How can a small protein grip a surface that is both oily and charged? The target, a bacterial C-type lysozyme inhibitor domain-containing protein, offers a site made mostly of strands, where aromatic and aliphatic side chains lie among lysines and a glutamate. Covering the nonpolar groups is favorable, but any charge cut off from water needs a new partner.

Target sequence, which may be one domain of the protein: MKKVLLLAFISILFSTNVYSEDLCETHERVSFACDFKSKSVSVCRNDKETLIYRFGSQQKIELELTSDIHFSRVAYSGGGEGNLTFFNGNYRYVVYSSISNGAWLDDGSREKVERAGIYVVKGDKLLKDIECQSYPGKSFIHDLPAFEEKEFRYYK

Starting design, an 80-residue minibinder: MEVPVNVSDFDYKSLKKVAEKVAKKVGVYVDTDSDMVLVFYAEDEEKVKEFLKEMVKNLSEKDAQDLIDKVKGDNGIDLQ

In silico complex, binder last:
Amino acid sequence: MKKVLLLAFISILFSTNVYSEDLCETHERVSFACDFKSKSVSVCRNDKETLIYRFGSQQKIELELTSDIHFSRVAYSGGGEGNLTFFNGNYRYVVYSSISNGAWLDDGSREKVERAGIYVVKGDKLLKDIECQSYPGKSFIHDLPAFEEKEFRYYK
Amino acid sequence: MEVPVNVSDFDYKSLKKVAEKVAKKVGVYVDTDSDMVLVFYAEDEEKVKEFLKEMVKNLSEKDAQDLIDKVKGDNGIDLQ
Repeated sequence: MKKVLLLAFISILFSTNVYSEDLCETHERVSFACDFKSKSVSVCRNDKETLIYRFGSQQKIELELTSDIHFSRVAYSGGGEGNLTFFNGNYRYVVYSSISNGAWLDDGSREKVERAGIYVVKGDKLLKDIECQSYPGKSFIHDLPAFEEKEFRYYK
Repeated sequence: MEVPVNVSDFDYKSLKKVAEKVAKKVGVYVDTDSDMVLVFYAEDEEKVKEFLKEMVKNLSEKDAQDLIDKVKGDNGIDLQ
């Protein structure tokens, strides 16, 4: 009935605290954090169960979007992908986090490939896939409020 | 033709101002509504190169080089 296990498993990870420089306020919970070269994205959860997308640096937030949750996911063999979507005019900022199988290893198991980043979408067209440069412990979507699952859309 | 460029690591406020001014001069349309992606719309690749040459004149040496590198890496357009 419900294909929630994979993403729910991701949301249970004990390392729920973002180690370093997220853009969330002290009373907010962190649902996603993603570092680029000099700036970052964070998804923050306030007490009213809304999500806040913040882009910029600790010194200057350049984009801040508040939204009810828009989450979708899909299962893969070896993992899955979750997407949080934030809307601003004709643009969508799609926070993604995925785990999939990669190359076969010498011991017969599979390499796990983890990706996280932002799809920047204009209208219905993917303009850029901006992948995180996050430190080990890797960005992933977690600790979401209750949600009604949305239809998953492949951007790549 | 549409040329999206990842600008998430630029000082976008200043880049946006320069891009809008240059676009008007050269006859290229730019969409500067996103803080993370700058999109150029031009008739052809030659027009995009004309736009980039003019951008270089109006940016710091570092920002100009970064923009050239991003457009080449992201879109395969080599200014020469």

All structures and outcomes here are computed, so the verdicts describe predicted interface quality and rest on no experiment. Each design is made from the current lead, initially the starting design, and compared with it. Edits are always in the binder, and target residues are identified as such.

Binder loop residue S8 rests against target F55. True or false: compared with the current lead, S8→D changes binding very little?

Prediction: False; modelled binding deteriorates. D8 leaves target F55, lies against target F36 and makes a backbone hydrogen bond to target S38, while binder M36 loses touch with target I130. A carboxylate is probably costly to hold beside these aromatic rings. The edit is dropped.

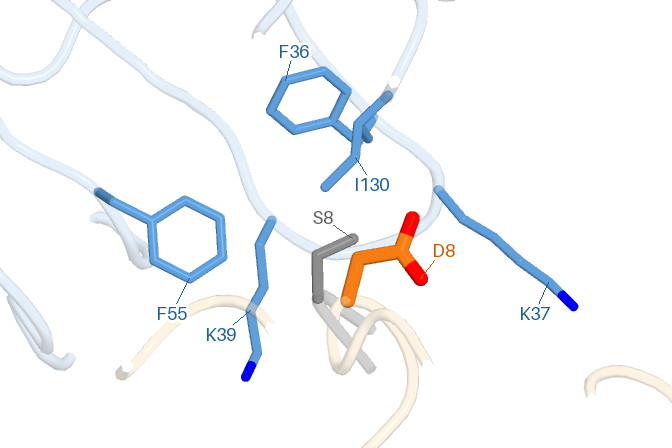
S8→D, with the old side chain in gray, the new one in orange, and target F36, K37, K39, F55 and I130 in blue. Here and below, any dashes link polar atoms that lie close in one sampled model; some don't hold up in repeat predictions, and the text doesn't count them.

V37, on the binder's third strand, nestles against target V120, L127 and K128. Which word fits the binding of the V37→Q design: stronger or weaker?

Prediction: Weaker, by a large computed margin, and no reliable bound arrangement emerges. Glutamine likely brings a polar amide into a spot that suits hydrocarbon. Valine stays.

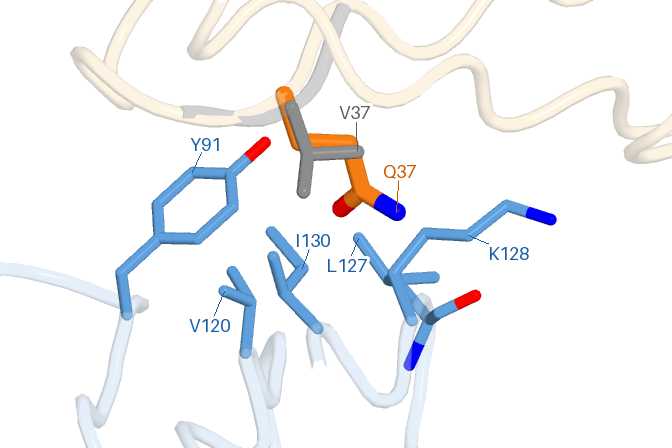
V37→Q, laid onto the current lead's pose, near target V120, L127 and K128.

Binder loop residue M36 reaches among target F36, F55, Y93, I118, V120 and I130, while D74, on the third helix, forms a salt bridge with target K128. What does M36→L/D74→W do to recognition of the target?

Prediction: Recognition is expected to suffer badly, and the binder cannot be placed with confidence. Branched leucine may fit the pocket less well than flexible methionine, but the pair of edits cannot establish that. Neither is kept.

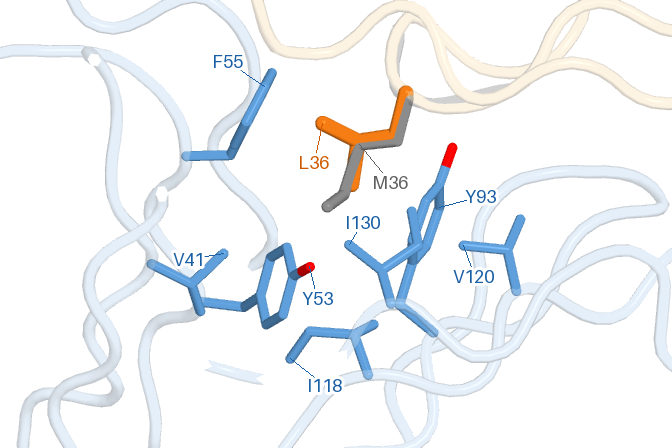
M36→L, overlaid on the current lead's pose, among target F55, Y93, I118, V120 and I130.

V37→A trims the binder valine that meets target V120, L127 and K128. Is this design a worse binder than the current lead?

Prediction: Yes, it is predicted to bind far worse, with no dependable model of the complex. Alanine is nonpolar too, so the position seems to need valine's volume, and perhaps its preference for strands. The current lead stands.

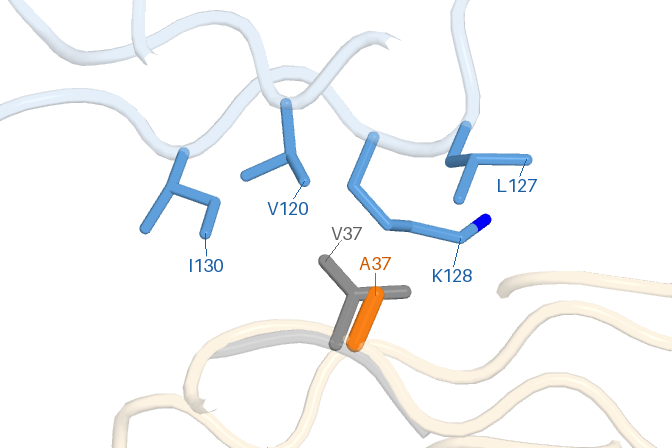
V37→A beside target V120, L127, K128 and I130.

Binder loop residue D9 leans on target K37. After D9→T, does the binder attach better than before?

Prediction: No, it attaches much less well in the model. T9 only grazes target S38. Aspartate's negative charge plausibly suits this lysine-bearing target loop in a way that a neutral hydroxyl cannot, and D9 is retained.

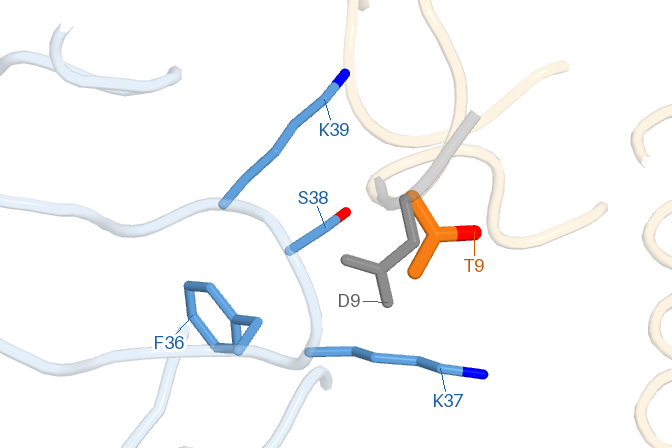
D9→T next to target F36, K37, S38 and K39.

E2, on the binder's first strand, makes a salt bridge with target K125. True or false: E2→Y makes little difference to binding?

Prediction: False; computed binding deteriorates sharply, leaving the binder's position uncertain. Tyrosine cannot replace the charge pair, which may help fasten this end of the strand. Glutamate stays.

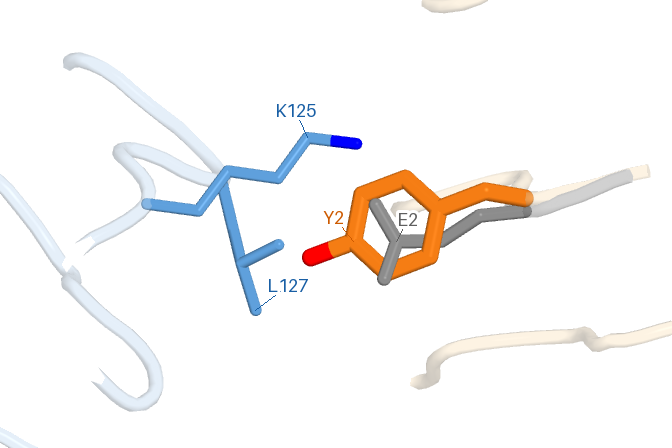
E2→Y, superimposed on the current lead's pose, with target K125 and L127.

D74→W, now alone, replaces the binder helix residue that touches target K128 and pairs with its charge. Is binding stronger or weaker?

Prediction: Far weaker in the model, with no convincing complex. The cause could be the lost charge or tryptophan's bulk. The edit is discarded, and since it is so damaging alone, the earlier paired design says little about M36→L.

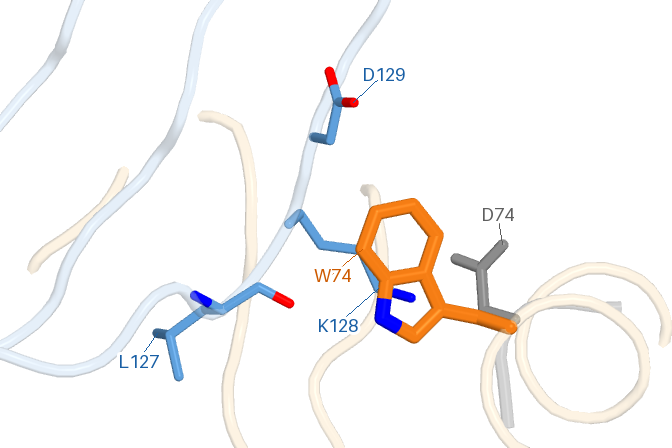
D74→W, laid onto the current lead's pose, near target L127, K128 and D129.

D9→Y puts an aromatic ring where the binder's loop aspartate meets target K37. How does this affect recognition?

Prediction: Modelled recognition suffers. Y9 still lies against target K37, which may explain why the setback is smaller than with threonine. Both replacements are neutral, suggesting that contact alone does not make up for the carboxylate. The current lead is unchanged.

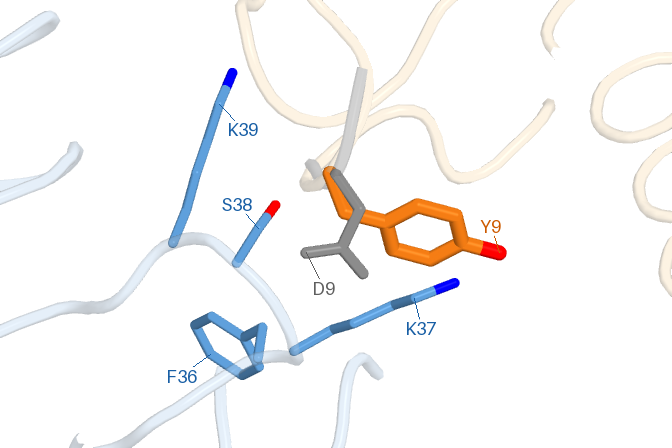
D9→Y alongside target F36, K37, S38 and K39.

On the binder's third strand, V37 sits against target V120, L127 and K128, and V39 just brushes target Y91 and L127. Is the binder worse after V37→E/V39→W?

Prediction: Yes, it is expected to bind much worse, and no trustworthy placement is found. Burying a charge at position 37 is a likely cost, although the large tryptophan may also interfere. Both edits are dropped.

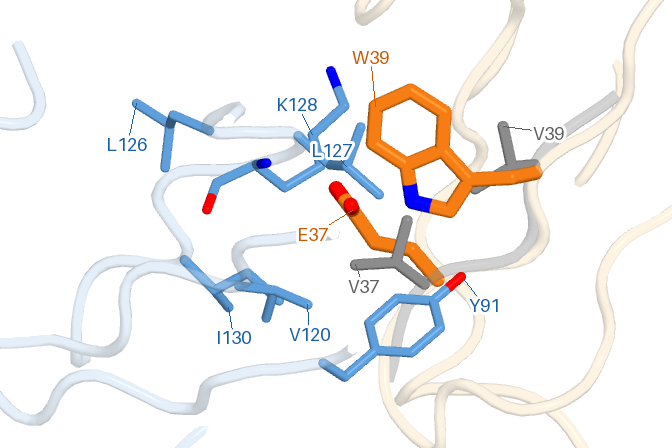
V37→E/V39→W, overlaid on the current lead's pose, with target Y91, V120, L127 and K128.

N6, on the binder's first strand, contacts target K128 and I130, and the backbone of binder loop residue F10 hydrogen bonds to target K39. Does N6→S/F10→Y make the binder attach better?

Prediction: No, it is predicted to attach less well. Y10 keeps the backbone bond, but S6 reaches only target I130, which binder M36 no longer touches. Thinner packing around the shorter serine could be responsible, though the edits are not separated. Neither carries forward.

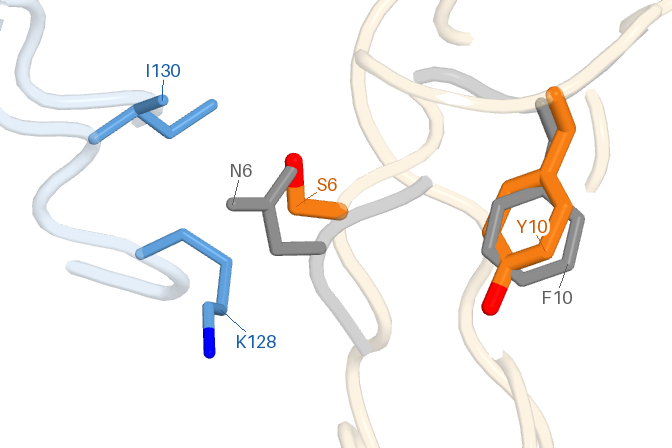
N6→S/F10→Y shown with target K128 and I130.

Binder S8 lies against target F55, whereas D66, on the third helix, has no lasting contact with the target. True or false: S8→A/D66→E changes binding very little?

Prediction: False; computed binding improves, and this design becomes the current lead with both edits. A8 still meets target F55, E66 has no steady partner, and binder D9 gains hydrogen bonds to target S38 and the backbone of target K39. A methyl group may suit the aromatic neighbor and let the loop settle, but neither edit can be credited alone.

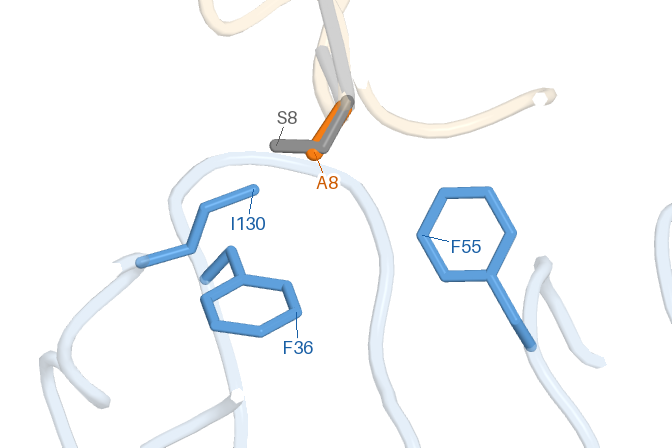
S8→A beside target F36, F55 and I130.

Binder loop residue D11 skims target K39. On the second strand, D31 touches and hydrogen bonds to target Y91 and forms a salt bridge with target K122. Which word describes binding after D11→G/D31→V: stronger or weaker?

Prediction: Weaker, by a wide predicted margin. G11 still skims target K39, but V31 scarcely reaches target Y91 and K122, and binder P4 comes away from target L127 and K128. Losing D31's polar bonds is a plausible cause, though glycine could also loosen the loop. Both aspartates stay.

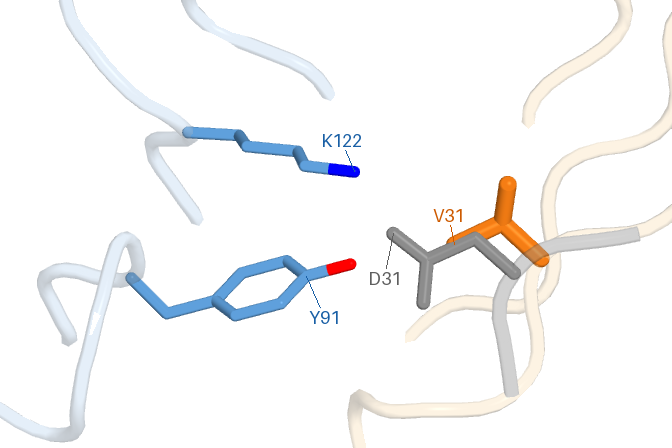
D31→V facing target Y91 and K122.

A8→M lengthens the small binder side chain next to target F55. What happens to recognition?

Prediction: Recognition suffers in the model. M8 touches target F36, F55 and I130 and makes a backbone hydrogen bond to target S38, yet binder D9 loses its hydrogen bonds to target K37 and S38. The extra bulk seems to buy nonpolar contact at the expense of its neighbor's geometry. Alanine is kept.

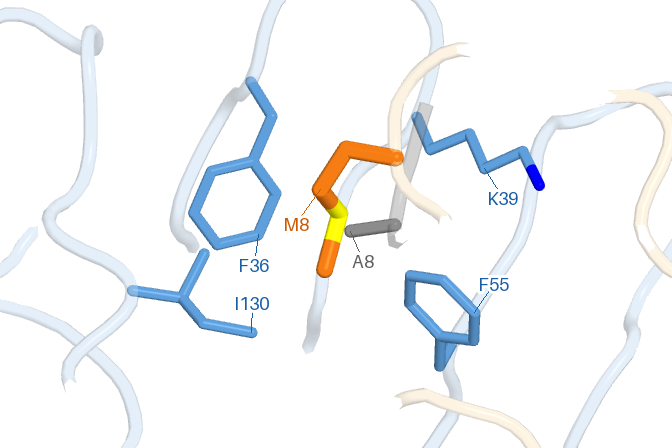
A8→M among target F36, K39, F55 and I130.

E2→Q swaps an acid for an amide where the binder's first strand forms its salt bridge with target K125. Is the result a worse binder than the current lead?

Prediction: Yes, predicted binding is far worse, and the complex has no reliable geometry. Glutamine nearly matches glutamate in shape, so this result and the tyrosine one together point to the negative charge as what matters. E2 remains.

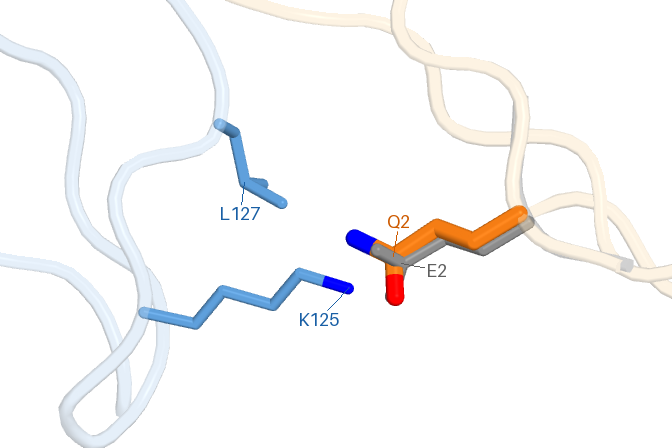
E2→Q, superimposed on the current lead's pose, near target K125 and L127.

In the current lead, binder M36 is surrounded by target F36, F55, Y93, I118 and I130, and binder V37 by target V120, L127 and K128. Does the binder attach better after M36→Q/V37→F?

Prediction: No, it is expected to attach far less well, and it cannot be positioned with confidence. Glutamine may be too polar for the pocket and phenylalanine too large for valine's place, but their shares are unknown. Neither is adopted.

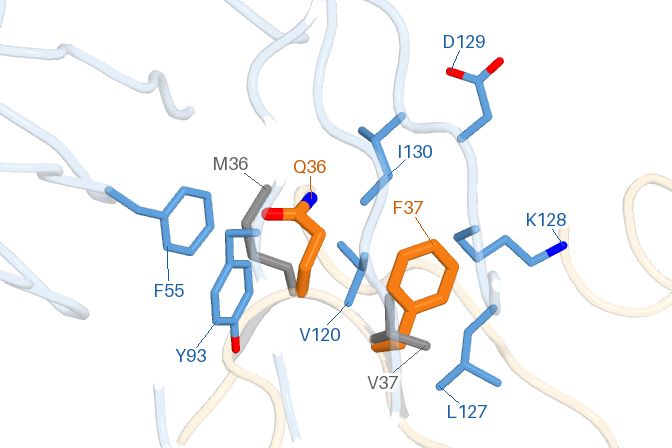
M36→Q/V37→F, laid onto the current lead's pose, with target F55, Y93, V120, L127 and I130.

F40, on the binder's third strand, makes no sustained contact with the target. True or false: F40→V leaves binding much as it is?

Prediction: False; modelled binding improves, and the edit joins the current lead. V40 has no steady target contact either. Elsewhere, binder D11 gains a salt bridge with target K60 while nearing the like charge of target E62, binder Y12 gains a backbone hydrogen bond to that glutamate, and binder D74 parts from target K128. Altered packing within the binder may shift how it sits, but no direct contact explains the gain.

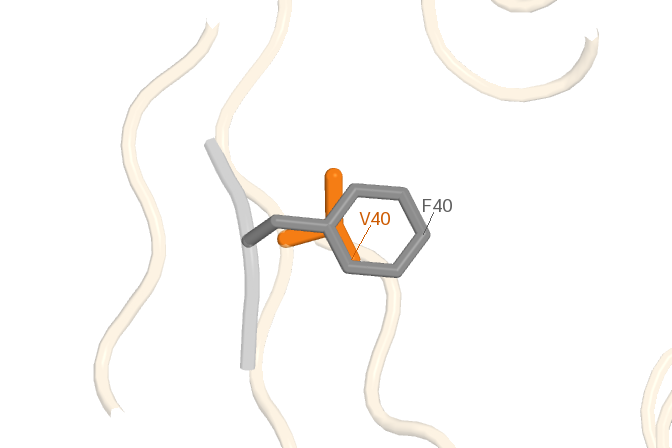
F40→V, with no target residue close enough to be drawn.

Binder loop residue D35 rests on target F55, close to the negative charge of target E62. Is binding with D35→P stronger or weaker?

Prediction: Stronger in the model, making this design the current lead. P35 fits against target F55, E62 and L63, and binder Y12 now also leans on target E62. Proline probably helps by removing the repulsion and offering a nonpolar ring, and it may stiffen the loop that presents binder M36.

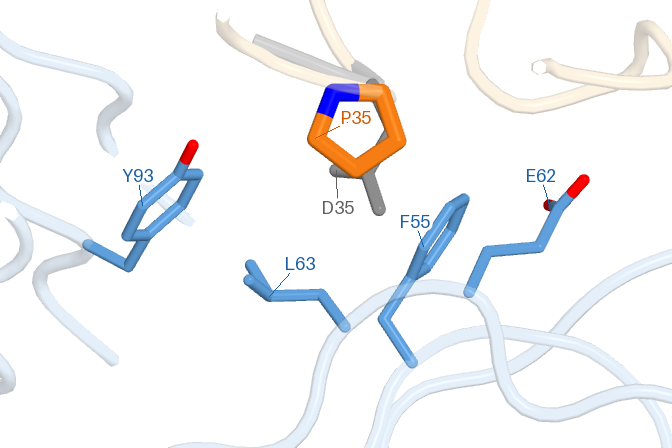
D35→P next to target F55, E62, L63 and Y93.

In that same binder loop, S34 touches target Y91 and hydrogen bonds to target Y93, while P35 meets target F55, E62 and L63. How does S34→W/P35→I affect recognition?

Prediction: Computed recognition suffers severely, with no credible bound arrangement. Tryptophan removes serine's hydroxyl and may crowd the target tyrosines, while isoleucine gives up proline's backbone constraint. Either could be responsible, and both are dropped.

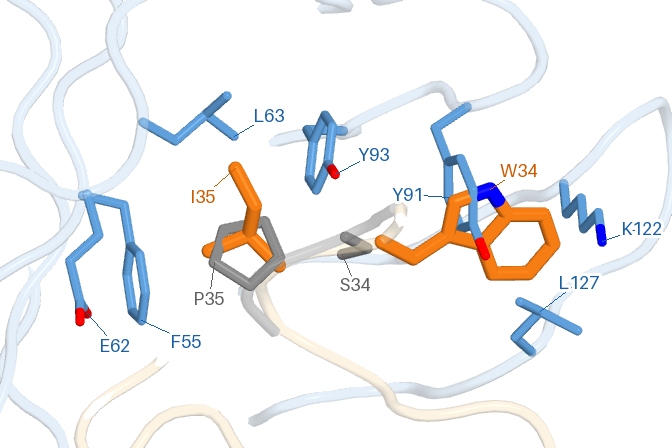
S34→W/P35→I, overlaid on the current lead's pose, with target F55, E62, L63, Y91 and Y93.

The best design overall carries S8→A/D35→P/F40→V/D66→E. It ranks far above the start in predicted binding, and its interface is modelled with confidence.

Final sequence: MEVPVNVADFDYKSLKKVAEKVAKKVGVYVDTDSPMVLVVYAEDEEKVKEFLKEMVKNLSEKDAQELIDKVKGDNGIDLQ

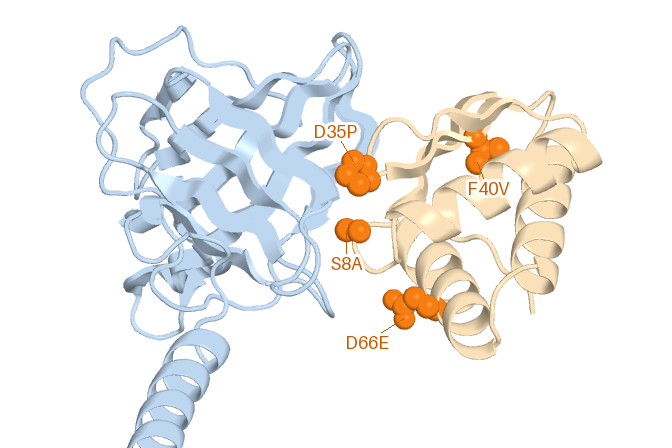
The whole final complex, with the target in pale blue, the binder in pale orange and the side chains that differ from the start as orange spheres.

For this target, the predictions favor a closely fitted nonpolar center. Binder M36 occupies the pocket lined by target F36, F55, Y93, I118, V120 and I130, although no single edit tests it. Beside it, valine suits position 37 better than a smaller or a polar residue, proline suits position 35 better than an acid near target E62, and position 8 does best small and uncharged. Away from direct contact, valine is preferred to phenylalanine at position 40.

Around that center, the predictions favor acids facing the target's lysines. The clearest cases are binder E2 with target K125 and binder D9 at the loop bearing target K37, followed by binder D31 with target Y91 and K122, tested only in a pair of edits. The final model also links binder D11 to target K60, binder E66 to target K37, and the small, polar binder S34 to target Y93. The predictions argue against neutralizing positions 2 and 9, putting polar groups into the nonpolar center, and adding bulk at positions 8 and 74, since touching more of the target need not mean fitting it better.